Substitutions in a helical minibinder directed at a HigA family antidote protein

The binder covers a surface of a bacterial HigA family addiction module antidote protein that includes an N-terminal loop, a helix bearing both acidic and hydrophobic side chains, and a leucine-rich helix with the short loop leading into it. All complexes described here are computed models, and the binding outcomes are predictions drawn from them, with nothing measured.

Target sequence: MKETRIPPVHPGEVLLEDFLKPLEISQYRLAKEMKVYPRKINEIVLRKRSITADTALRLSRYFGTSAELWMNLQALYDLEKTRDEIEEKVEREVAPLVRDKLNLVPA

Starting binder sequence: SQEEKLALAEKVLKALNRRLKYMSARAAAANASPELMKQIEDAIKQMEETIEALKKDPDNALKYYKEGVGIFSDFLSVKVEALQ

Folding the sequences together gives this model.
Amino acid sequence: MKETRIPPVHPGEVLLEDFLKPLEISQYRLAKEMKVYPRKINEIVLRKRSITADTALRLSRYFGTSAELWMNLQALYDLEKTRDEIEEKVEREVAPLVRDKLNLVPA
Amino acid sequence: SQEEKLALAEKVLKALNRRLKYMSARAAAANASPELMKQIEDAIKQMEETIEALKKDPDNALKYYKEGVGIFSDFLSVKVEALQ
């Protein structure tokens, strides 16, 4: 069981707190200018929807960022959140390859 | 306007720097490696230098904005690679 701690950084949090709020841009205006439904933006901000490559490209165009910024935020969040939830279970259920010195190709 | 673009760039970069500082405090509390701590601290220093350059040279606000966002994005890329 993990101690209470600051949750992983969600890309919706970065979108809301580091871009929308400082710029005083509403979620509705963002959705309109990105040509997406407002529900998509709201669900990303509420951490109910992952950022896809399509959304990352639209955000990158609008805010002048790389698309990789948004994709990497999503990847880091997904891994860290999943680690918090199942790491102990995975350690119990999956044994390392007996010869852990084998060079496994990264994914 | 140029003044509006400067305010826009500065506000975003300051918010991203605040986030980097938050990540630094969290990493320190979690006893992160000296290497990760140095990477975060270097990103913060570079961001602060970029914000100062933006203030001194507002005609190039877009350039400094892209540099600052790039600092944050590059740090994320290093962290993603470290997870592999």

The 84-residue binder lays helix 1 along the target between I6 and L23, and helix 3 between F63 and L79. Each mutant is compared with the parent sequence, meaning the best design up to that point.

The first mutant combines L16P, Y22S and S73A. Binder L16 rests against target D18 and F19, binder Y22 has no consistent partner, and binder S73 hydrogen bonds to target S66 while touching L69. When modeled, the combination appears to impair binding severely, and it is discarded. No reliable placement emerges. Proline may disrupt helix 1, although the substitutions cannot be judged separately.

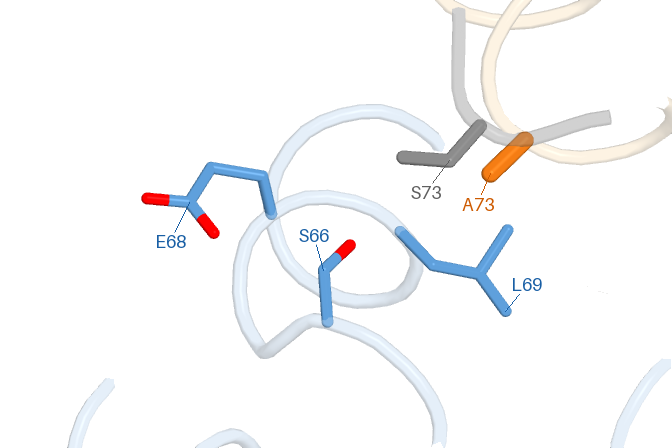
S73A with target S66, E68 and L69, showing the old side chain in gray, the new one in orange and target residues in blue. Dashes in these pictures mark polar contacts in a single prediction; the discussion ignores those that don't recur across predictions.

K11R, R19L and K79Y come together. Binder K11 touches target P22, and binder K79 touches target L76. Binder R19 lies across target V9 and V14 and forms salt bridges with E13 and D18. If these substitutions were made, binding would probably be greatly compromised, so the parent sequence stays. The model finds no dependable arrangement, possibly because leucine cannot pair with the acidic residues.

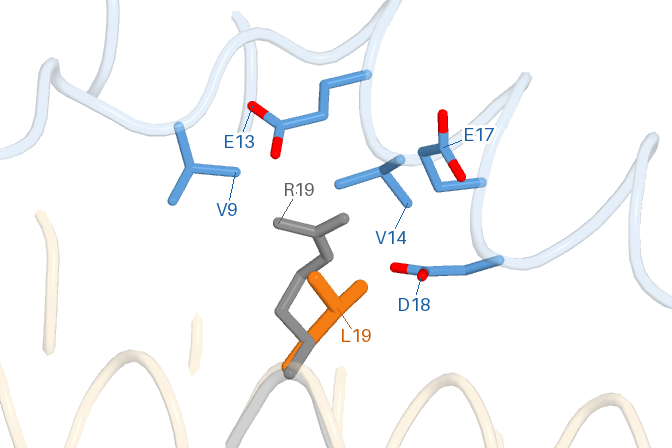
R19L, overlaid on the earlier pose, with target V9, E13, V14 and D18.

S73D alone changes the helix 3 serine that contacts target S66 and L69. The resulting mutant is predicted to bind more loosely than the parent sequence and is dropped. Aspartate keeps both partners and adds a hydrogen bond to target N72, while binder A30 reaches target T4. However, binder F72 leaves target L69, and this lost hydrophobic packing may outweigh the gains.

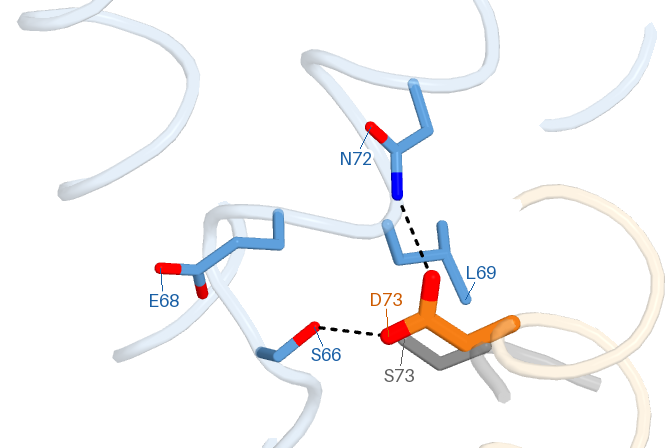
S73D with target S66, E68, L69 and N72.

Y65I replaces a helix 3 tyrosine that lies against target F63 and G64 and hydrogen bonds to the F63 backbone. The modeled interface is plausibly far less stable, and the substitution is rejected. The binder's position becomes uncertain. Isoleucine lacks both the ring and the hydroxyl, either of which may help seat this end of the helix.

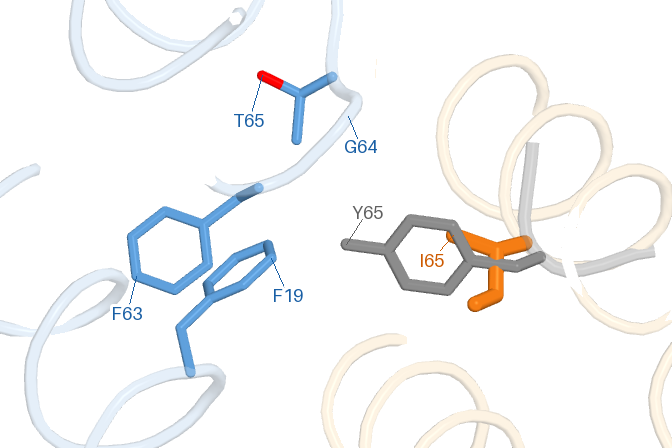
Y65I, overlaid on the earlier pose, with target F19, F63, G64 and T65.

R19Q changes only the arginine paired with target E13 and D18. Modeled in complex with the target, this mutant is seemingly a much weaker binder and is not kept. Glutamine touches target V14 and hydrogen bonds to D18, and binder M23 takes over the contact with target V9. The salt bridges vanish, suggesting that a neutral hydrogen bond cannot replace them.

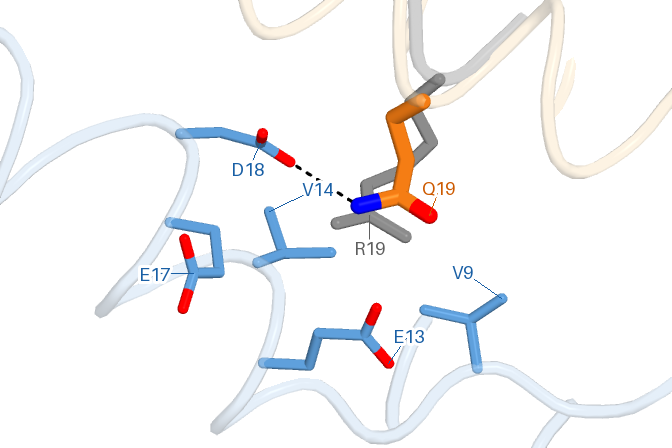
R19Q with target V9, E13, V14 and D18.

K66L, S73D and K79N all fall in helix 3. Binder K66 grazes target G64, binder S73 contacts target S66 and L69, and binder K79 meets target L76. In the model, the combination appears to enhance binding, and it becomes the parent sequence. Binder L66 settles against target G64, binder D73 bonds to both backbone and side chain of target S66, and binder N79 touches target I6. Binder M23 and A27 also reach target P7, and binder N31 pairs backbone to backbone with target E3, although binder S77 loses its bond to target N72. Since S73D alone is unfavorable, the gain presumably depends on one or both accompanying substitutions.

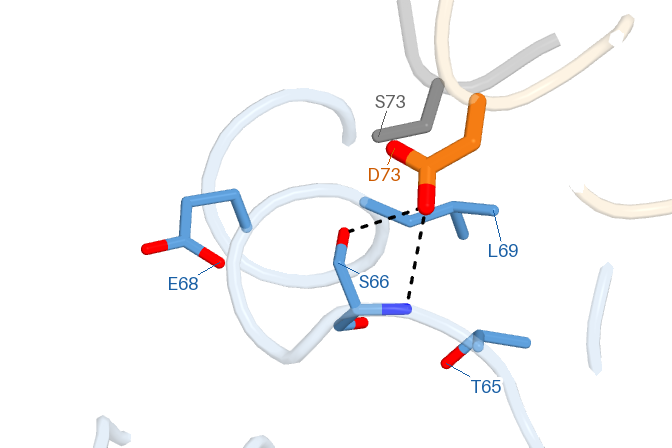
S73D with target T65, S66, E68 and L69.

N31I, L66I and D73R alter the binder residues that now engage target E3, G64 and S66, respectively. Were they made, binding would probably be heavily compromised, and none is adopted. No trustworthy complex results. A long, positive arginine may fit poorly where aspartate accepts hydrogen bonds, but either isoleucine could also contribute.

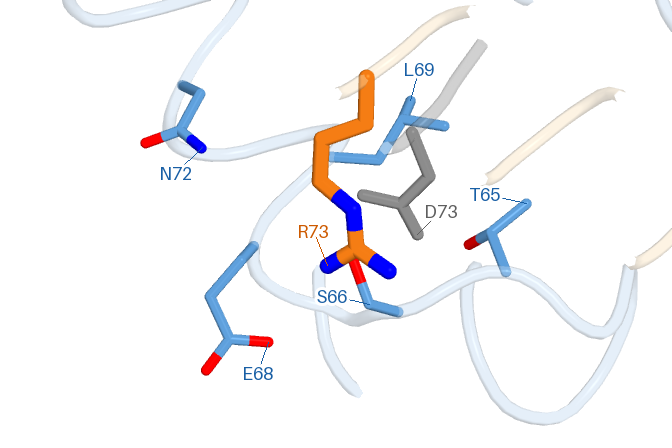
D73R, overlaid on the earlier pose, with target S66, E68, L69 and N72.

K11E, L16Q and R19L lie along helix 1. Binder K11 touches target P22 and now pairs with E24, binder L16 covers target D18 and F19, and binder R19 bridges target E13 and D18. The computed interface is plausibly much less stable, leaving the parent sequence in place. The model cannot place the binder with confidence. Removing positive charges and adding a negative one probably suits this acidic helix badly, and glutamine may weaken hydrophobic packing.

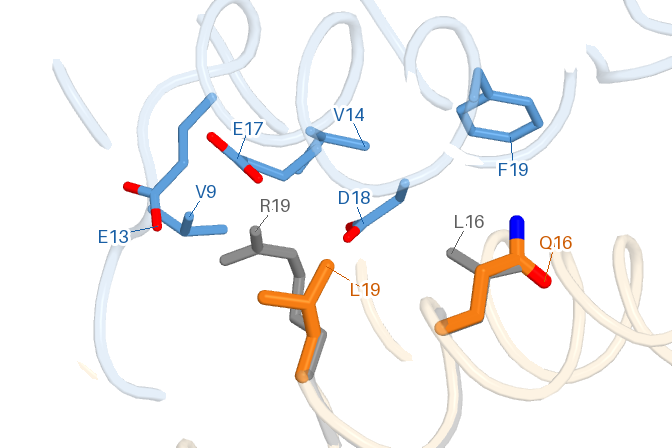
R19L and L16Q, overlaid on the earlier pose, with target E13, V14, D18 and F19.

R19K puts another basic residue at the position spanning target V9, E13, V14 and D18. The modeled mutant is seemingly a far weaker binder and is set aside. Lysine only brushes target D18. The binder shifts, its R18 takes up the salt bridges, and its L8 and V12 separate from target L23. Charge alone thus seems insufficient without arginine's reach and broad guanidinium group.

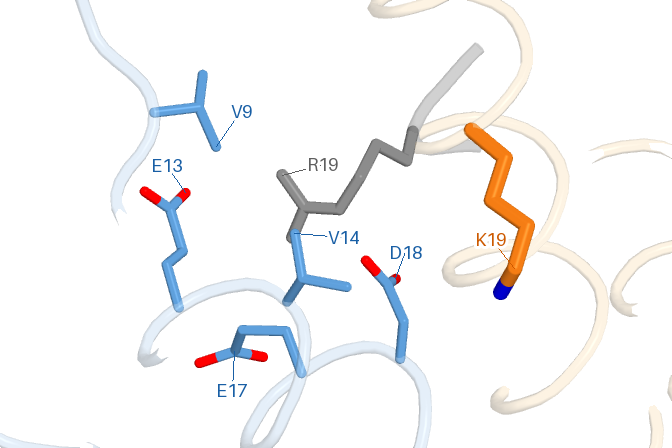
R19K with target V9, E13, V14 and D18.

The next mutant carries K11R, M23D and L36G. Binder K11 contacts target P22 and E24, binder M23 covers target I6 and P7, and binder L36, in helix 2, lies against target T4, R5 and I6. As modeled, the set appears to impair binding sharply and is discarded. Binder R11 keeps its partners, but D23 and G36 make no lasting contact, and the binder moves, loosening its R19 from target V14 and D18. Lost hydrophobic cover for the target's N-terminal loop is a likely, though unisolated, cause.

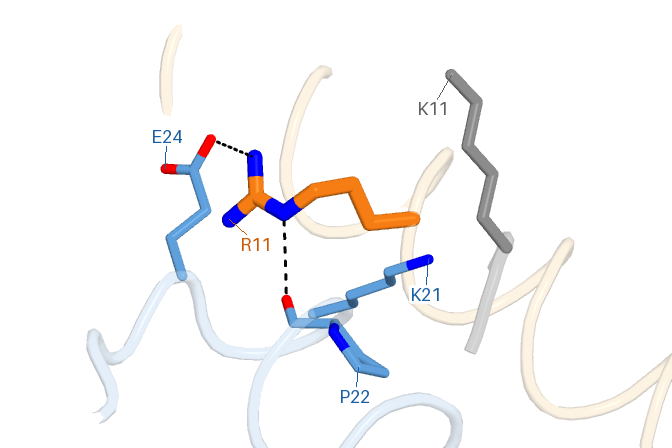
K11R with target K21, P22 and E24, the old binder overlaid on the new pose.

K11I singles out the lysine beside target P22 and E24. With this substitution, binding would probably be greatly compromised, so lysine stays. Isoleucine touches target P22 and L23 but cannot form the E24 salt bridge. Binder R19 also loses target V14, and binder M23 and A27 lose target P7, suggesting that the bridge helps align the whole helix.

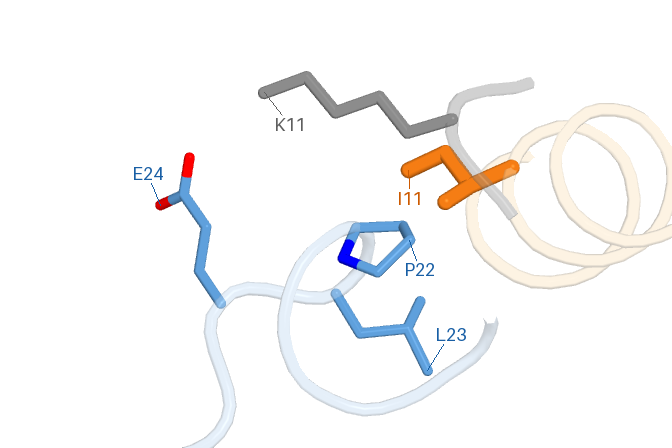
K11I with target P22, L23 and E24.

A30T changes an alanine at the end of helix 1 that just reaches target E3. This mutant is predicted to bind more tightly and becomes the parent sequence. Threonine itself only grazes target T4. Binder Y22, however, now lies against target I6, P7 and V9 and hydrogen bonds to the P7 backbone, while binder M23 and A27 withdraw from that loop. The benefit may therefore be indirect.

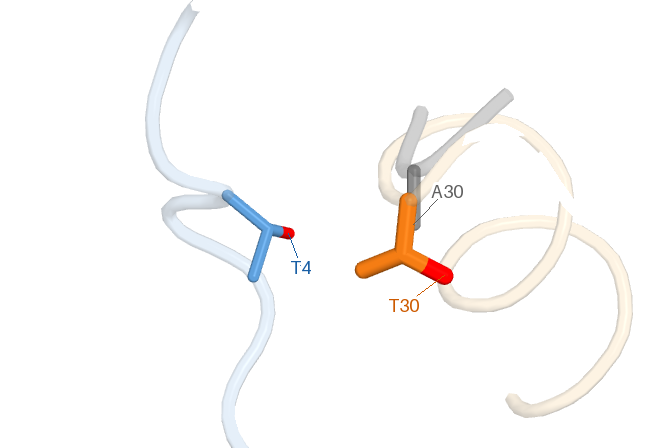
A30T with target T4, the old binder overlaid on the new pose.

R19K recurs in this new background, where the arginine still bridges target E13 and D18. The predicted interface is plausibly far less stable, and arginine is retained. Lysine touches only target D18, the binder shifts, and its L8 and V12 again lose their hydrophobic partners. The repetition supports a need for arginine's shape.

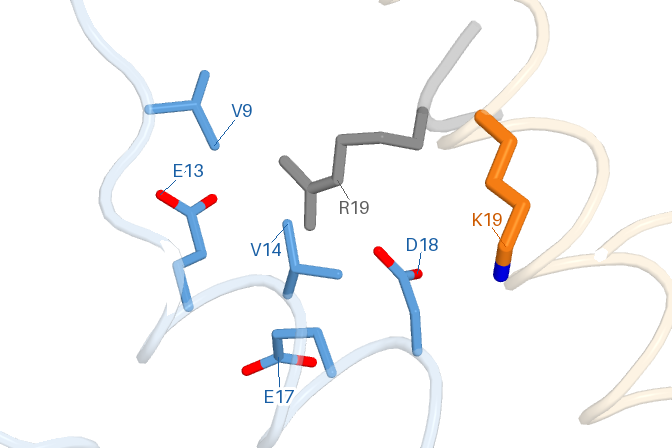
R19K with target V9, E13, V14, E17 and D18.

L8G removes the helix 1 side chain resting on target L23. In its modeled complex, the mutant is seemingly a much weaker binder, and it is rejected. Glycine makes no stable contact, binder V12 leaves target F19 and L23, and binder A15 leaves target D18. New bonds from binder R18 and Y65 to target D18 do not appear to compensate. Both lost packing and a more flexible helix may be responsible.

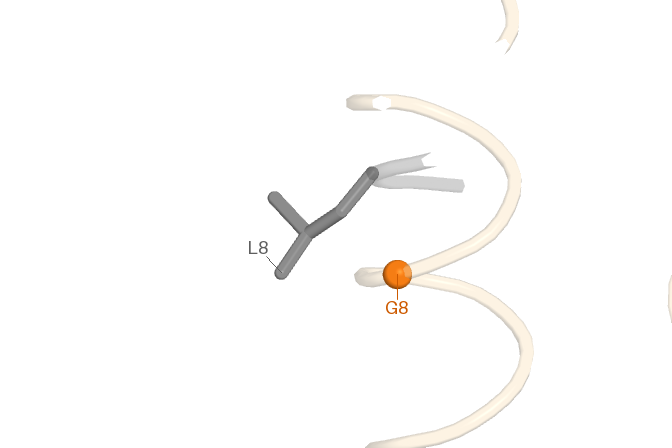
L8G, the old binder overlaid on the new pose, with no target residue near enough to draw.

E67Q neutralizes a helix 3 glutamate with no regular partner on the target. In the model it appears to leave binding essentially unaffected, and it is not carried forward. Glutamine likewise stays clear of the target, which probably explains the tolerance.

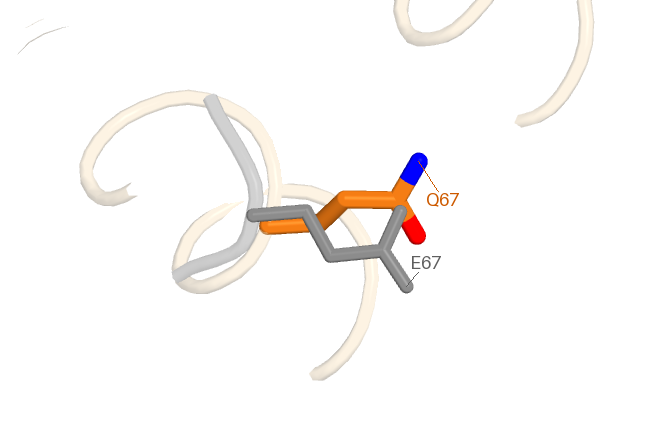
E67Q, with no target residue near enough to draw.

R26L replaces a helix 1 arginine that runs along target I6, P7 and P8, bonds to the I6 backbone and forms a salt bridge with E80. If it were made, binding would probably be severely compromised, so the parent sequence stands. Leucine merely skims target L76, and the binder slides, pulling its L8 and V12 off target L23. Arginine likely ties the target's loop and C-terminal helix to the binder through polar bonds that leucine cannot make.

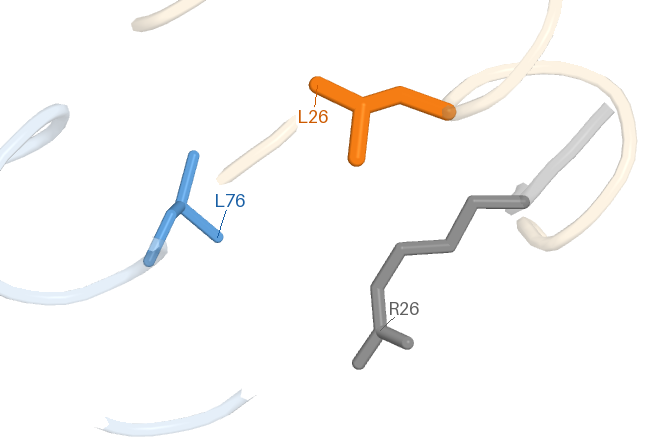
R26L with target L76, the old binder overlaid on the new pose.

L16I exchanges the leucine on target D18 and F19 for its isomer. The result is expected to bind more loosely than the parent sequence and is dropped. Isoleucine scarcely reaches either residue, and binder Y22 loses target I6, P7 and V9. Branching closer to the backbone probably fills this space less well.

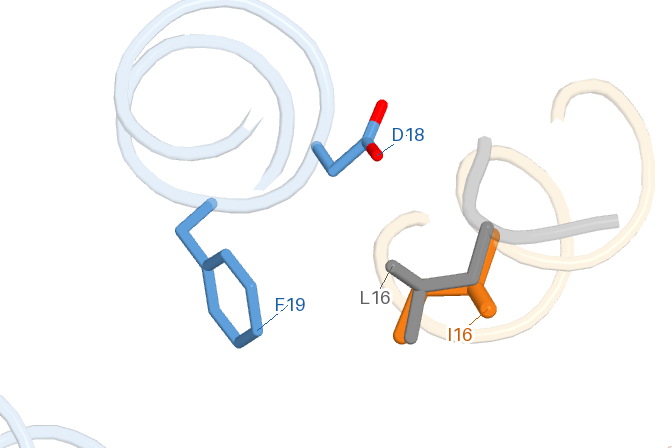
L16I with target D18 and F19.

A25I enlarges a helix 1 residue in marginal contact with target I6. The modeled interface is plausibly about as stable as before, and alanine remains. Isoleucine also only brushes target I6, so the added bulk seems to find little to bury.

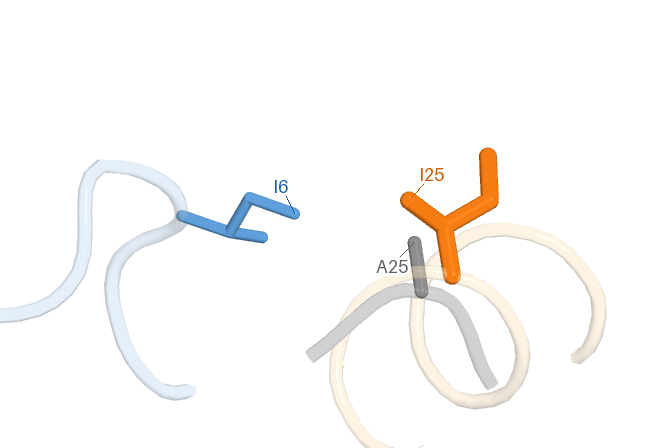
A25I with target I6.

The best design overall carries A30T, K66L, S73D and K79N. It is predicted to bind better than the starting design, with a confidently modeled interface.

Final binder sequence: SQEEKLALAEKVLKALNRRLKYMSARAAATNASPELMKQIEDAIKQMEETIEALKKDPDNALKYYLEGVGIFDDFLSVNVEALQ

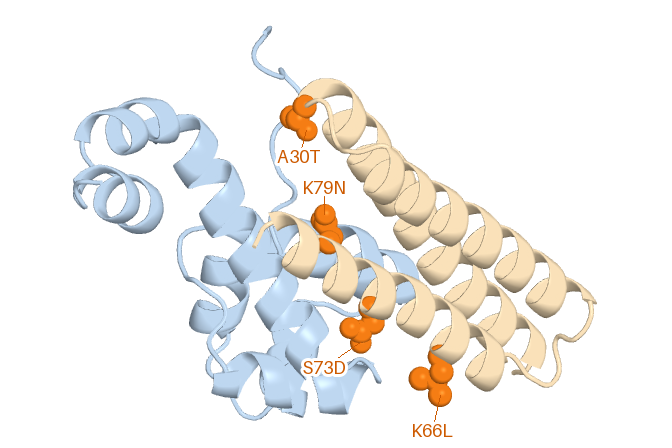
The final complex, with the target in pale blue, the binder in pale orange and side chains that differ from the start as orange spheres.

The predictions favor a binder whose helix 1 combines well-placed positive charges with close hydrophobic packing. They call for arginine at binder position 19 against target E13 and D18, arginine at 26 against the target's N-terminal loop and E80, and a basic residue at 11 near target E24. Binder L8, V12 and L16 cover target F19 and L23, with leucine preferred at 8 and 16. Threonine is favored at binder position 30, perhaps by helping binder Y22 engage the loop.

On helix 3, the models favor tyrosine at binder position 65 against the target F63 backbone, while binder L66, D73 and N79 are supported only as a set. Binder V69, F72, L76, V80 and L83 supply nonpolar contacts but remain untested, and peripheral positions 25 and 67 tolerate the substitutions tried. The predictions argue against replacing either interface arginine, even with lysine at 19, against removing the charge at 11, and against putting glycine or proline in place of the helix 1 leucines that meet the target.